# Side-chain replacements in a nanobody against a bacteriophage T5 Orf172 domain protein

The target was a bacteriophage T5 Orf172 DNA-binding domain-containing protein.

Target sequence: MNLYLYILVDPDKTSRCKVGITKNPDQRIKAYKTANPECYFSVVYIIPDRVHEKKVLSLLKEIFTVKSEYVHSSPKIVQNIIEGYLDDNEIDY

Starting nanobody, numbered sequentially: QVQLQESGGGLVQAGGSLRLSCAASGSEVAKSIITWYRQAPGKQREWVATMTKEGLISYASSVEGRFTLSRDNAKNTVYLQMNSLKPEDTAVYYCNLYEGGRAYWGQGTQVTVSS

The two are predicted to dock like this:
């Protein structure tokens, strides 16, 4: 069973985004859309271990304000930083 | 050992400009995430701007359009050009370099904007 790291975006609030993890992205996005039908995953990555979510969140907390896994920065810069982390750890995406 | 030296701070009238520099040694700015923060007296440290390794830049909404972040890889130095300065921009400005799972900080440079 695969493990997925995602960026959740609310198109009305693009000054922040949520970074999360799930075993089932299709189910997870449906749960978010119950509260906000317009939200979506801007990216979804397969990761080998949940430690990478913890390390990615720790990295983002070193740079930005992070509250309840919401990163107070744009989805584009957060994506770029996560992809740099994945490259540094030799994780294909 | 990674070291960062900020410079370019000072006293300036409102509406004026300053350019802050962050010279790095022991690491390459081109391979690092570079962030400027600021901290006013009695306030929490505030994120100002970040440049990724690929050169993608993001600014806090309070400074966007007035501040410009740039990088000179040959001099291993990052610059923060601050235009249209306001008294609210008064703070100690810190350069931060993130590489290899570690963050490195400069000692900060004071910017004071008088009304």
């Amino acid at each position: 069973m695969n493990l997925y790291l995602y960026i959740l975006v609310d198109p009305d609030k693009t000054s922040r985004c949520k970074v999360g993890i799930t075993k089932n992205p299709d189910q997870r996005i449906k749960a978010y859309k119950t509260a906000n039908p317009e939200c979506y995953f801007s990216v979804v990555y397969i990761i080998p271990d949940r430690v990478h979510e913890k390390k990615v969140l720790s990295l983002l907390k070193e740079i930005f304000t992070v509250k309840s896994e919401y990163v107070h920065s744009s989805p584009k810069i957060v994506q770029n930083i996560i992809e740099g982390y994945l490259d540094d750890n030799e994780i294909d995406y | 050992q990674v070291q960062l030296q900020e410079s370019g701070g000072g006293l300036v009238q409102a509406g004026g400009s300053l350019r802050l520099s962050c010279a790095a040694s022991g690491s390459e700015v081109a391979k690092s995430i570079i962030t400027w923060y600021r901290q006013a007296p009695g306030k929490q440290r505030e994120w100002v701007a970040t440049m990724t390794k690929e050169g993608l830049i993001s600014y806090a909404s309070s400074v966007e359009g007035r501040f410009t972040l740039s990088r000179d890889n040959a001099k291993n130095t990052v610059y923060l050009q601050m235009n249209s300065l306001k008294p609210e921009d008064t703070a100690v400005y810190y350069c931060n370099l993130y590489e290899g799972g570690r963050a490195y900080w400069g000692q900060g440079t004071q910017v004071t904007v008088s009304s």

Every structure and binding effect described here was predicted by computation, and none was measured.

1. The first mutant, K53L+Y98Q, replaced a CDR2 lysine salt-bridged to target D88 and a CDR3 tyrosine resting on target L59 and E62. Scoring against the target placed it far below the starting design, which remained the running best. No reliable pose emerged. Losing the charge pair, the hydrophobic ring or both may have been responsible.

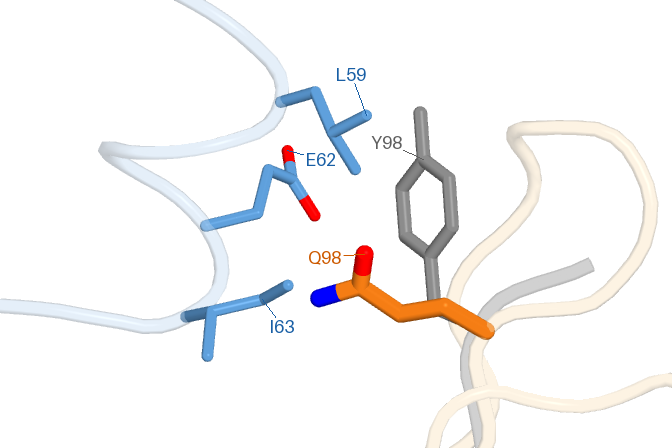
Y98Q, overlaid on the earlier pose near target L59, E62 and I63, with the old side chain gray, the new one orange and target residues blue. Each close-up shows one of several predicted models, with close polar atoms joined by dashes; only those that persist from model to model count as bonds in the text.

2. In S58N+A103Y, the CDR2 serine had lain against target I77, and the CDR3 alanine had grazed target E62. With both replacements in place, predicted binding fell. The mutant could not be positioned with confidence, so the cause remained unclear.

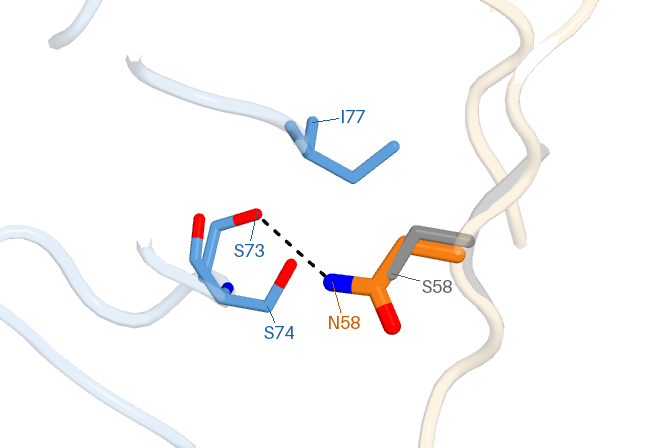
S58N beside target S73, S74 and I77.

3. I33L+T52V+Y98L altered all three loops. I33 had touched target I63 and I81, and Y98 target L59 and E62, while T52 had contacted target I77, N80 and I81 and hydrogen-bonded to N80. In silico, affinity declined sharply relative to the running best. The pose was uncertain. Valine lacks threonine's hydroxyl, a plausible cost, although either leucine could also have contributed.

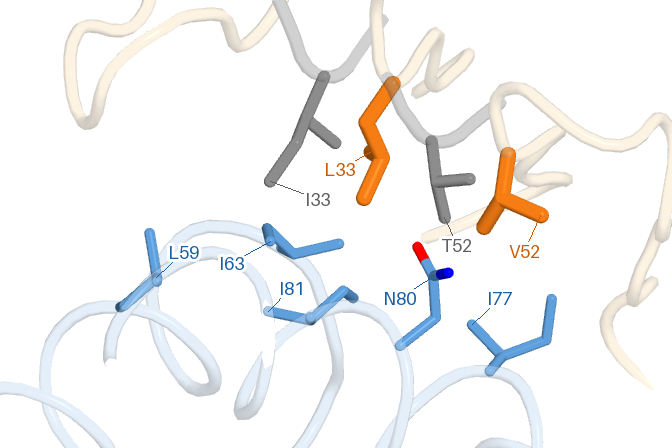
T52V and I33L near target L59, I63, I77, N80 and I81.

4. S58E+G100L+A103S changed the serine on target I77, a CDR3 glycine without steady contacts, and the alanine bordering target E62. The model suggested that this mutant may well bind far more tightly, and it became the running best. E58 kept the I77 contact and hydrogen-bonded to target S73 and S74, including the S74 backbone. L100 reached target D88, while S103 still only brushed E62. A carboxylate readily accepts bonds from a serine-rich loop, but its share of the gain was not isolated.

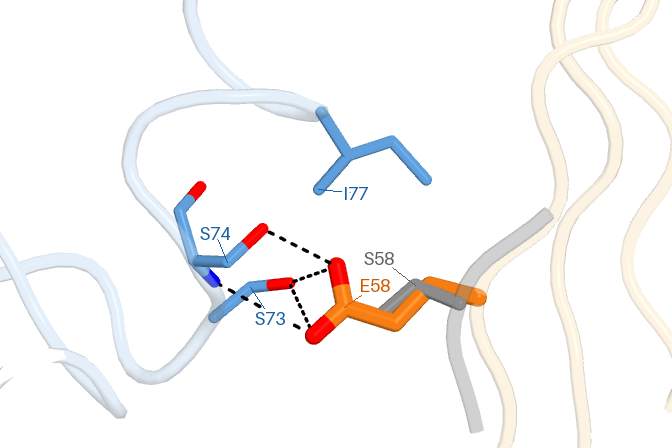
S58E with target S73, S74 and I77.

5. E58Q+L100F revisited the glutamate bonded to target S73 and S74 and the leucine on target D88. Carrying these replacements, the binder was predicted to attach less firmly. Q58 retained the bonds to S73 and the S74 backbone but lost the other S74 bond, F100 still met D88, and binder T50 left target I77. The neutral amide may have suited the serines less well, though the phenylalanine could share the blame.

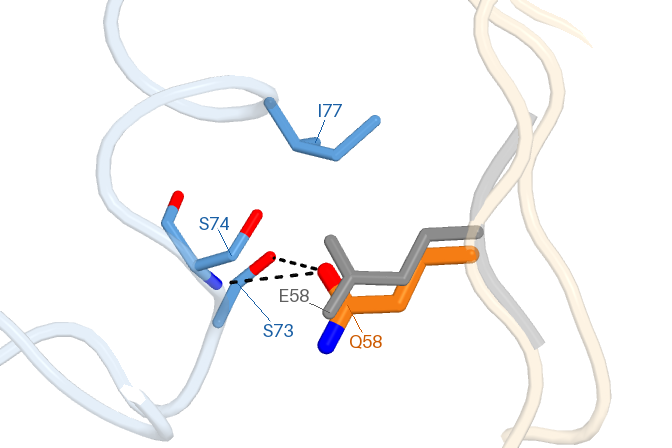
E58Q with target S73, S74 and I77.

6. T50L+L100Y+S103R enlarged a CDR2 threonine lying on target I63 and I77, the leucine on target D88, and the serine at the edge of target E62. Engineered into the running best, these replacements greatly loosened modelled binding. R103 formed a salt bridge with E62 and Y100 stayed on D88, but L50 exchanged I63 for target F64. Binder T52, K53 and L56 also lost contacts with target I81, G84 and I77, respectively. The added bulk probably displaced CDR2, outweighing the new charge pair.

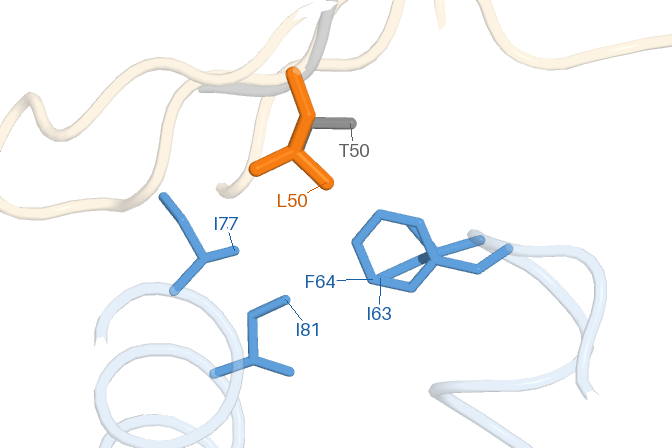
T50L among target I63, F64, I77 and I81.

7. T50A+Y98F trimmed the threonine on target I63 and I77 and removed the hydroxyl from the tyrosine on target L59 and E62. Computed scoring put the mutant well beneath the running best. No dependable pose was found. Alanine may have left a hydrophobic patch underfilled, but the two effects could not be separated.

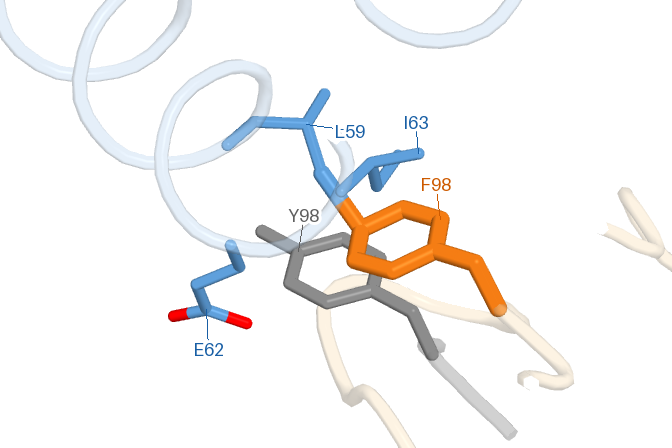
Y98F near target L59, E62 and I63.

8. In K53Y+E54L+Y98V, K53 had bridged to target D88 and bonded to the backbone of target G84. E54, also in CDR2, had touched target N80 near the like-charged D87, and Y98 had covered target L59 and E62. With these replacements, predicted binding fell steeply. Y53 kept G84 but lost the salt bridge, L54 kept N80, and V98 scarcely reached L59. Binder T50 and T52 also lost hydrophobic contacts. Any relief of repulsion at D87 was apparently too small to compensate.

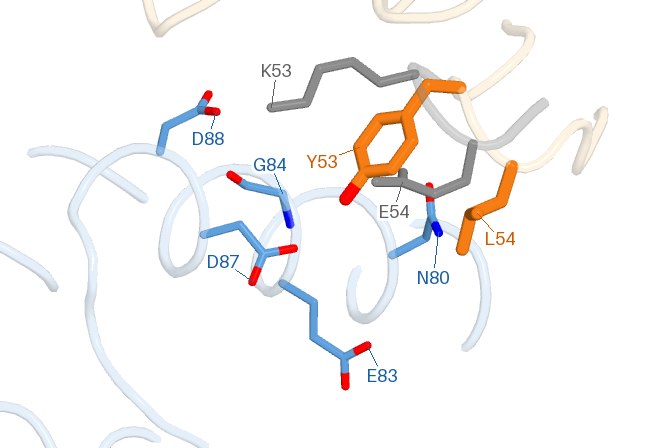
K53Y and E54L beside target N80, G84, D87 and D88.

9. E28I+E99R replaced glutamates in CDR1 and CDR3, neither in steady contact with the target. In silico, affinity improved, and the mutant became the running best. Neither new residue engaged the target, so their contacts offered no explanation. A more positive binder might suit this target's acidic surface, or the loops might have settled differently.

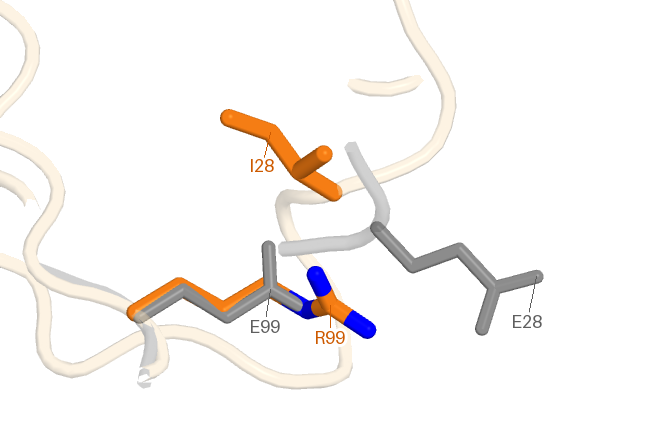
E28I and E99R, with no target residue close enough to be drawn.

10. K53L+S103D replaced the lysine engaging target G84 and D88 and the serine that, in the running best, now hydrogen-bonded to target E62. By prediction, this mutant may well bind much less tightly. Its placement was unreliable. Leucine could not pair with D88, and aspartate would have faced the like charge of E62, so both were plausible liabilities.

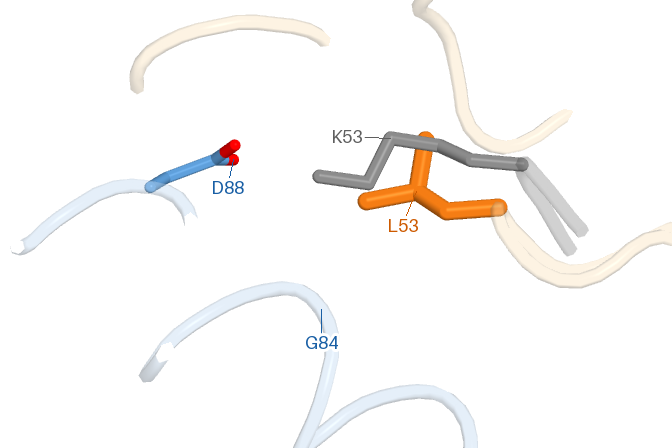
K53L, overlaid on the earlier pose near target G84 and D88.

11. T35A+L56F changed a CDR1 threonine that grazed target I63 and a CDR2 leucine nestled against target K76, I77 and N80. Carrying both, the binder was expected to attach far less firmly. A35 made no steady contact, F56 kept K76 and I77 but lost N80, and binder T50 separated from target F64. A flat ring may have fitted this helix less well than leucine, though the smaller residue at 35 could also have mattered.

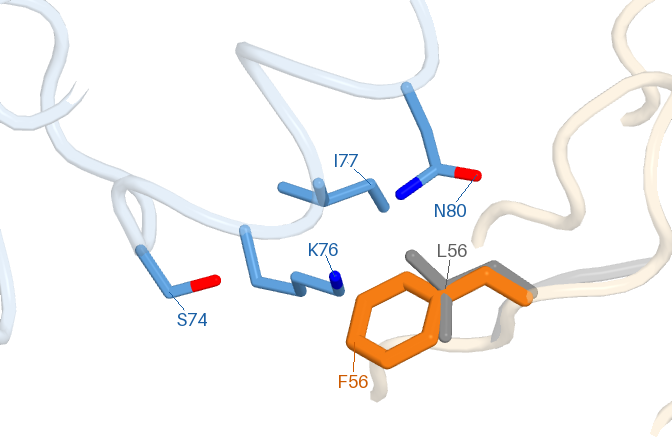
L56F against target K76, I77 and N80.

12. In T50I+S103T, the threonine had spanned target I63, F64 and I77, and the serine had bonded to target E62. Introduced into the running best, the pair markedly loosened computed binding. I50 lost I77, T103 lost the hydrogen bond, and binder Y98 drew away from E62. Each replacement was only a little larger than its predecessor, which suggested limited room at one or both sites.

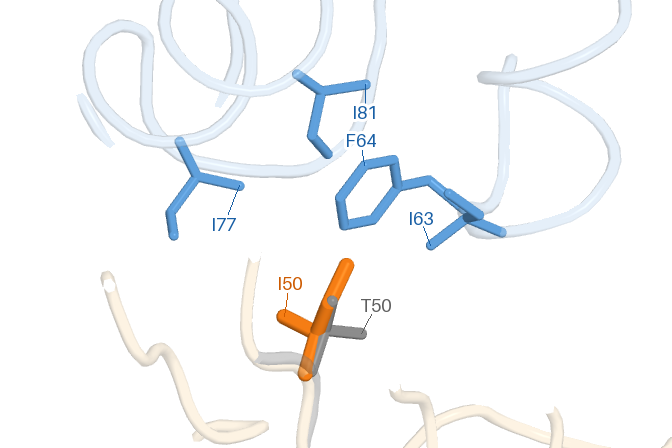
T50I among target I63, F64, I77 and I81.

13. E58W+S103H put rings in place of the glutamate on target S73, S74 and I77 and the serine bonded to target E62. Scoring of the model placed it far below the running best. W58 lay across target S15, S73, S74 and I77 without hydrogen bonds. H103 still bonded to E62, but binder Y98 lost that residue and binder T50 lost I77. Broader coverage seemed a poor substitute for the glutamate's polar bonds.

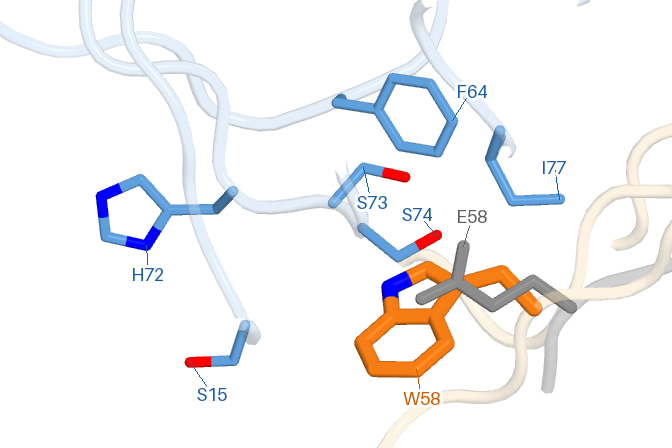
W58, from the E58W replacement, beside target S15, S73, S74 and I77.

14. T50I+T52I replaced the CDR2 threonines that together covered target I63, F64, I77, N80 and I81, with T52 hydrogen-bonded to N80. With the isoleucines in place, predicted binding dropped heavily. No trustworthy pose remained. Crowding and the loss of the hydroxyl facing N80 were both likely contributors.

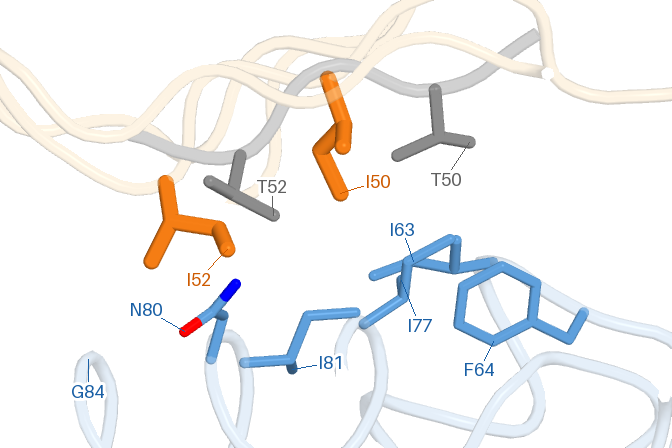
T52I and T50I near target I63, F64, I77, N80 and I81.

15. Y98I+R102V changed the tyrosine on target L59 and E62 and a CDR3 arginine without steady contacts. In silico, affinity improved, making this the running best. I98 kept both contacts and added target I63, binder I33 gained L59, and V102 made no lasting contact. Isoleucine's particular shape may have fitted the helix more closely. Leucine and valine at 98 had fared poorly, but alongside other replacements, and an indirect effect of V102 could not be excluded.

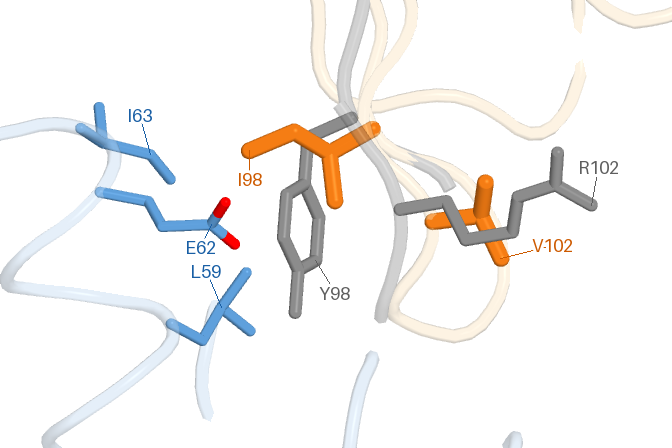
Y98I and R102V, with target L59, E62 and I63.

16. I33Y+T35A+I57T replaced the isoleucine on target L59, I63 and I81, along with residues that lightly touched target I63 (T35) and I77 (I57, in CDR2). Modelling indicated that this mutant may well bind far less tightly than the running best. Its pose was not confidently defined. Tyrosine was perhaps too large for the hydrophobic site, although the other replacements confounded that reading.

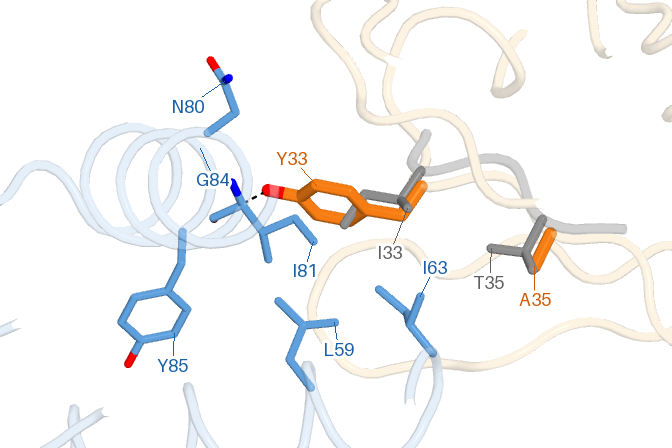
I33Y and T35A near target L59, I63 and I81.

The best design overall was mutant 15, which carried E28I+S58E+Y98I+E99R+G100L+R102V+A103S. Its interface was modelled with confidence, and its predicted binding far exceeded that of the starting design.

Final sequence: QVQLQESGGGLVQAGGSLRLSCAASGSIVAKSIITWYRQAPGKQREWVATMTKEGLIEYASSVEGRFTLSRDNAKNTVYLQMNSLKPEDTAVYYCNLIRLGVSYWGQGTQVTVSS

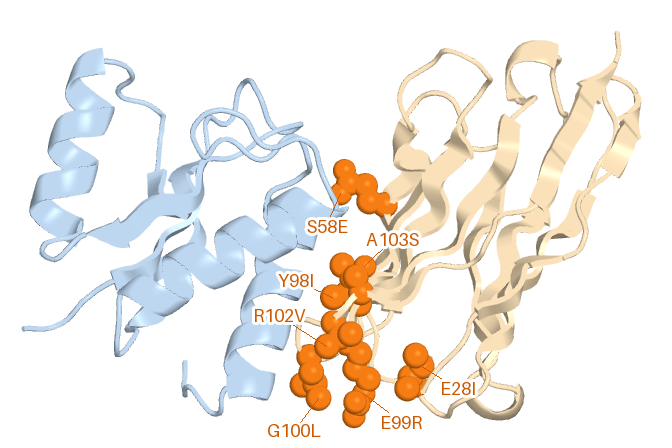
The final complex, with the target pale blue, the binder pale orange and the side chains that differ from the start as orange spheres.

The predictions favored closely fitting side chains over the target's hydrophobic patch of L59, I63, F64, I77 and I81: isoleucine at binder positions 33 and 98, threonine at 50 and 52, and leucine at 56. Framework W47 rested on target F64, and Y37 bonded to the backbone of target E62 and I63, although neither was varied. Around this patch, the favored binder residues were E58 for target S73 and S74, the T52 hydroxyl for N80, K53 for G84 and D88, L100 against D88, and a small serine at 103 beside E62.

The predictions disfavored resizing binder T50, removing the K53 charge or the T52 hydroxyl, enlarging position 103, and placing aromatic rings at 33, 56, 58 or 100. Because every mutant combined several replacements, these preferences remained inferences about each position.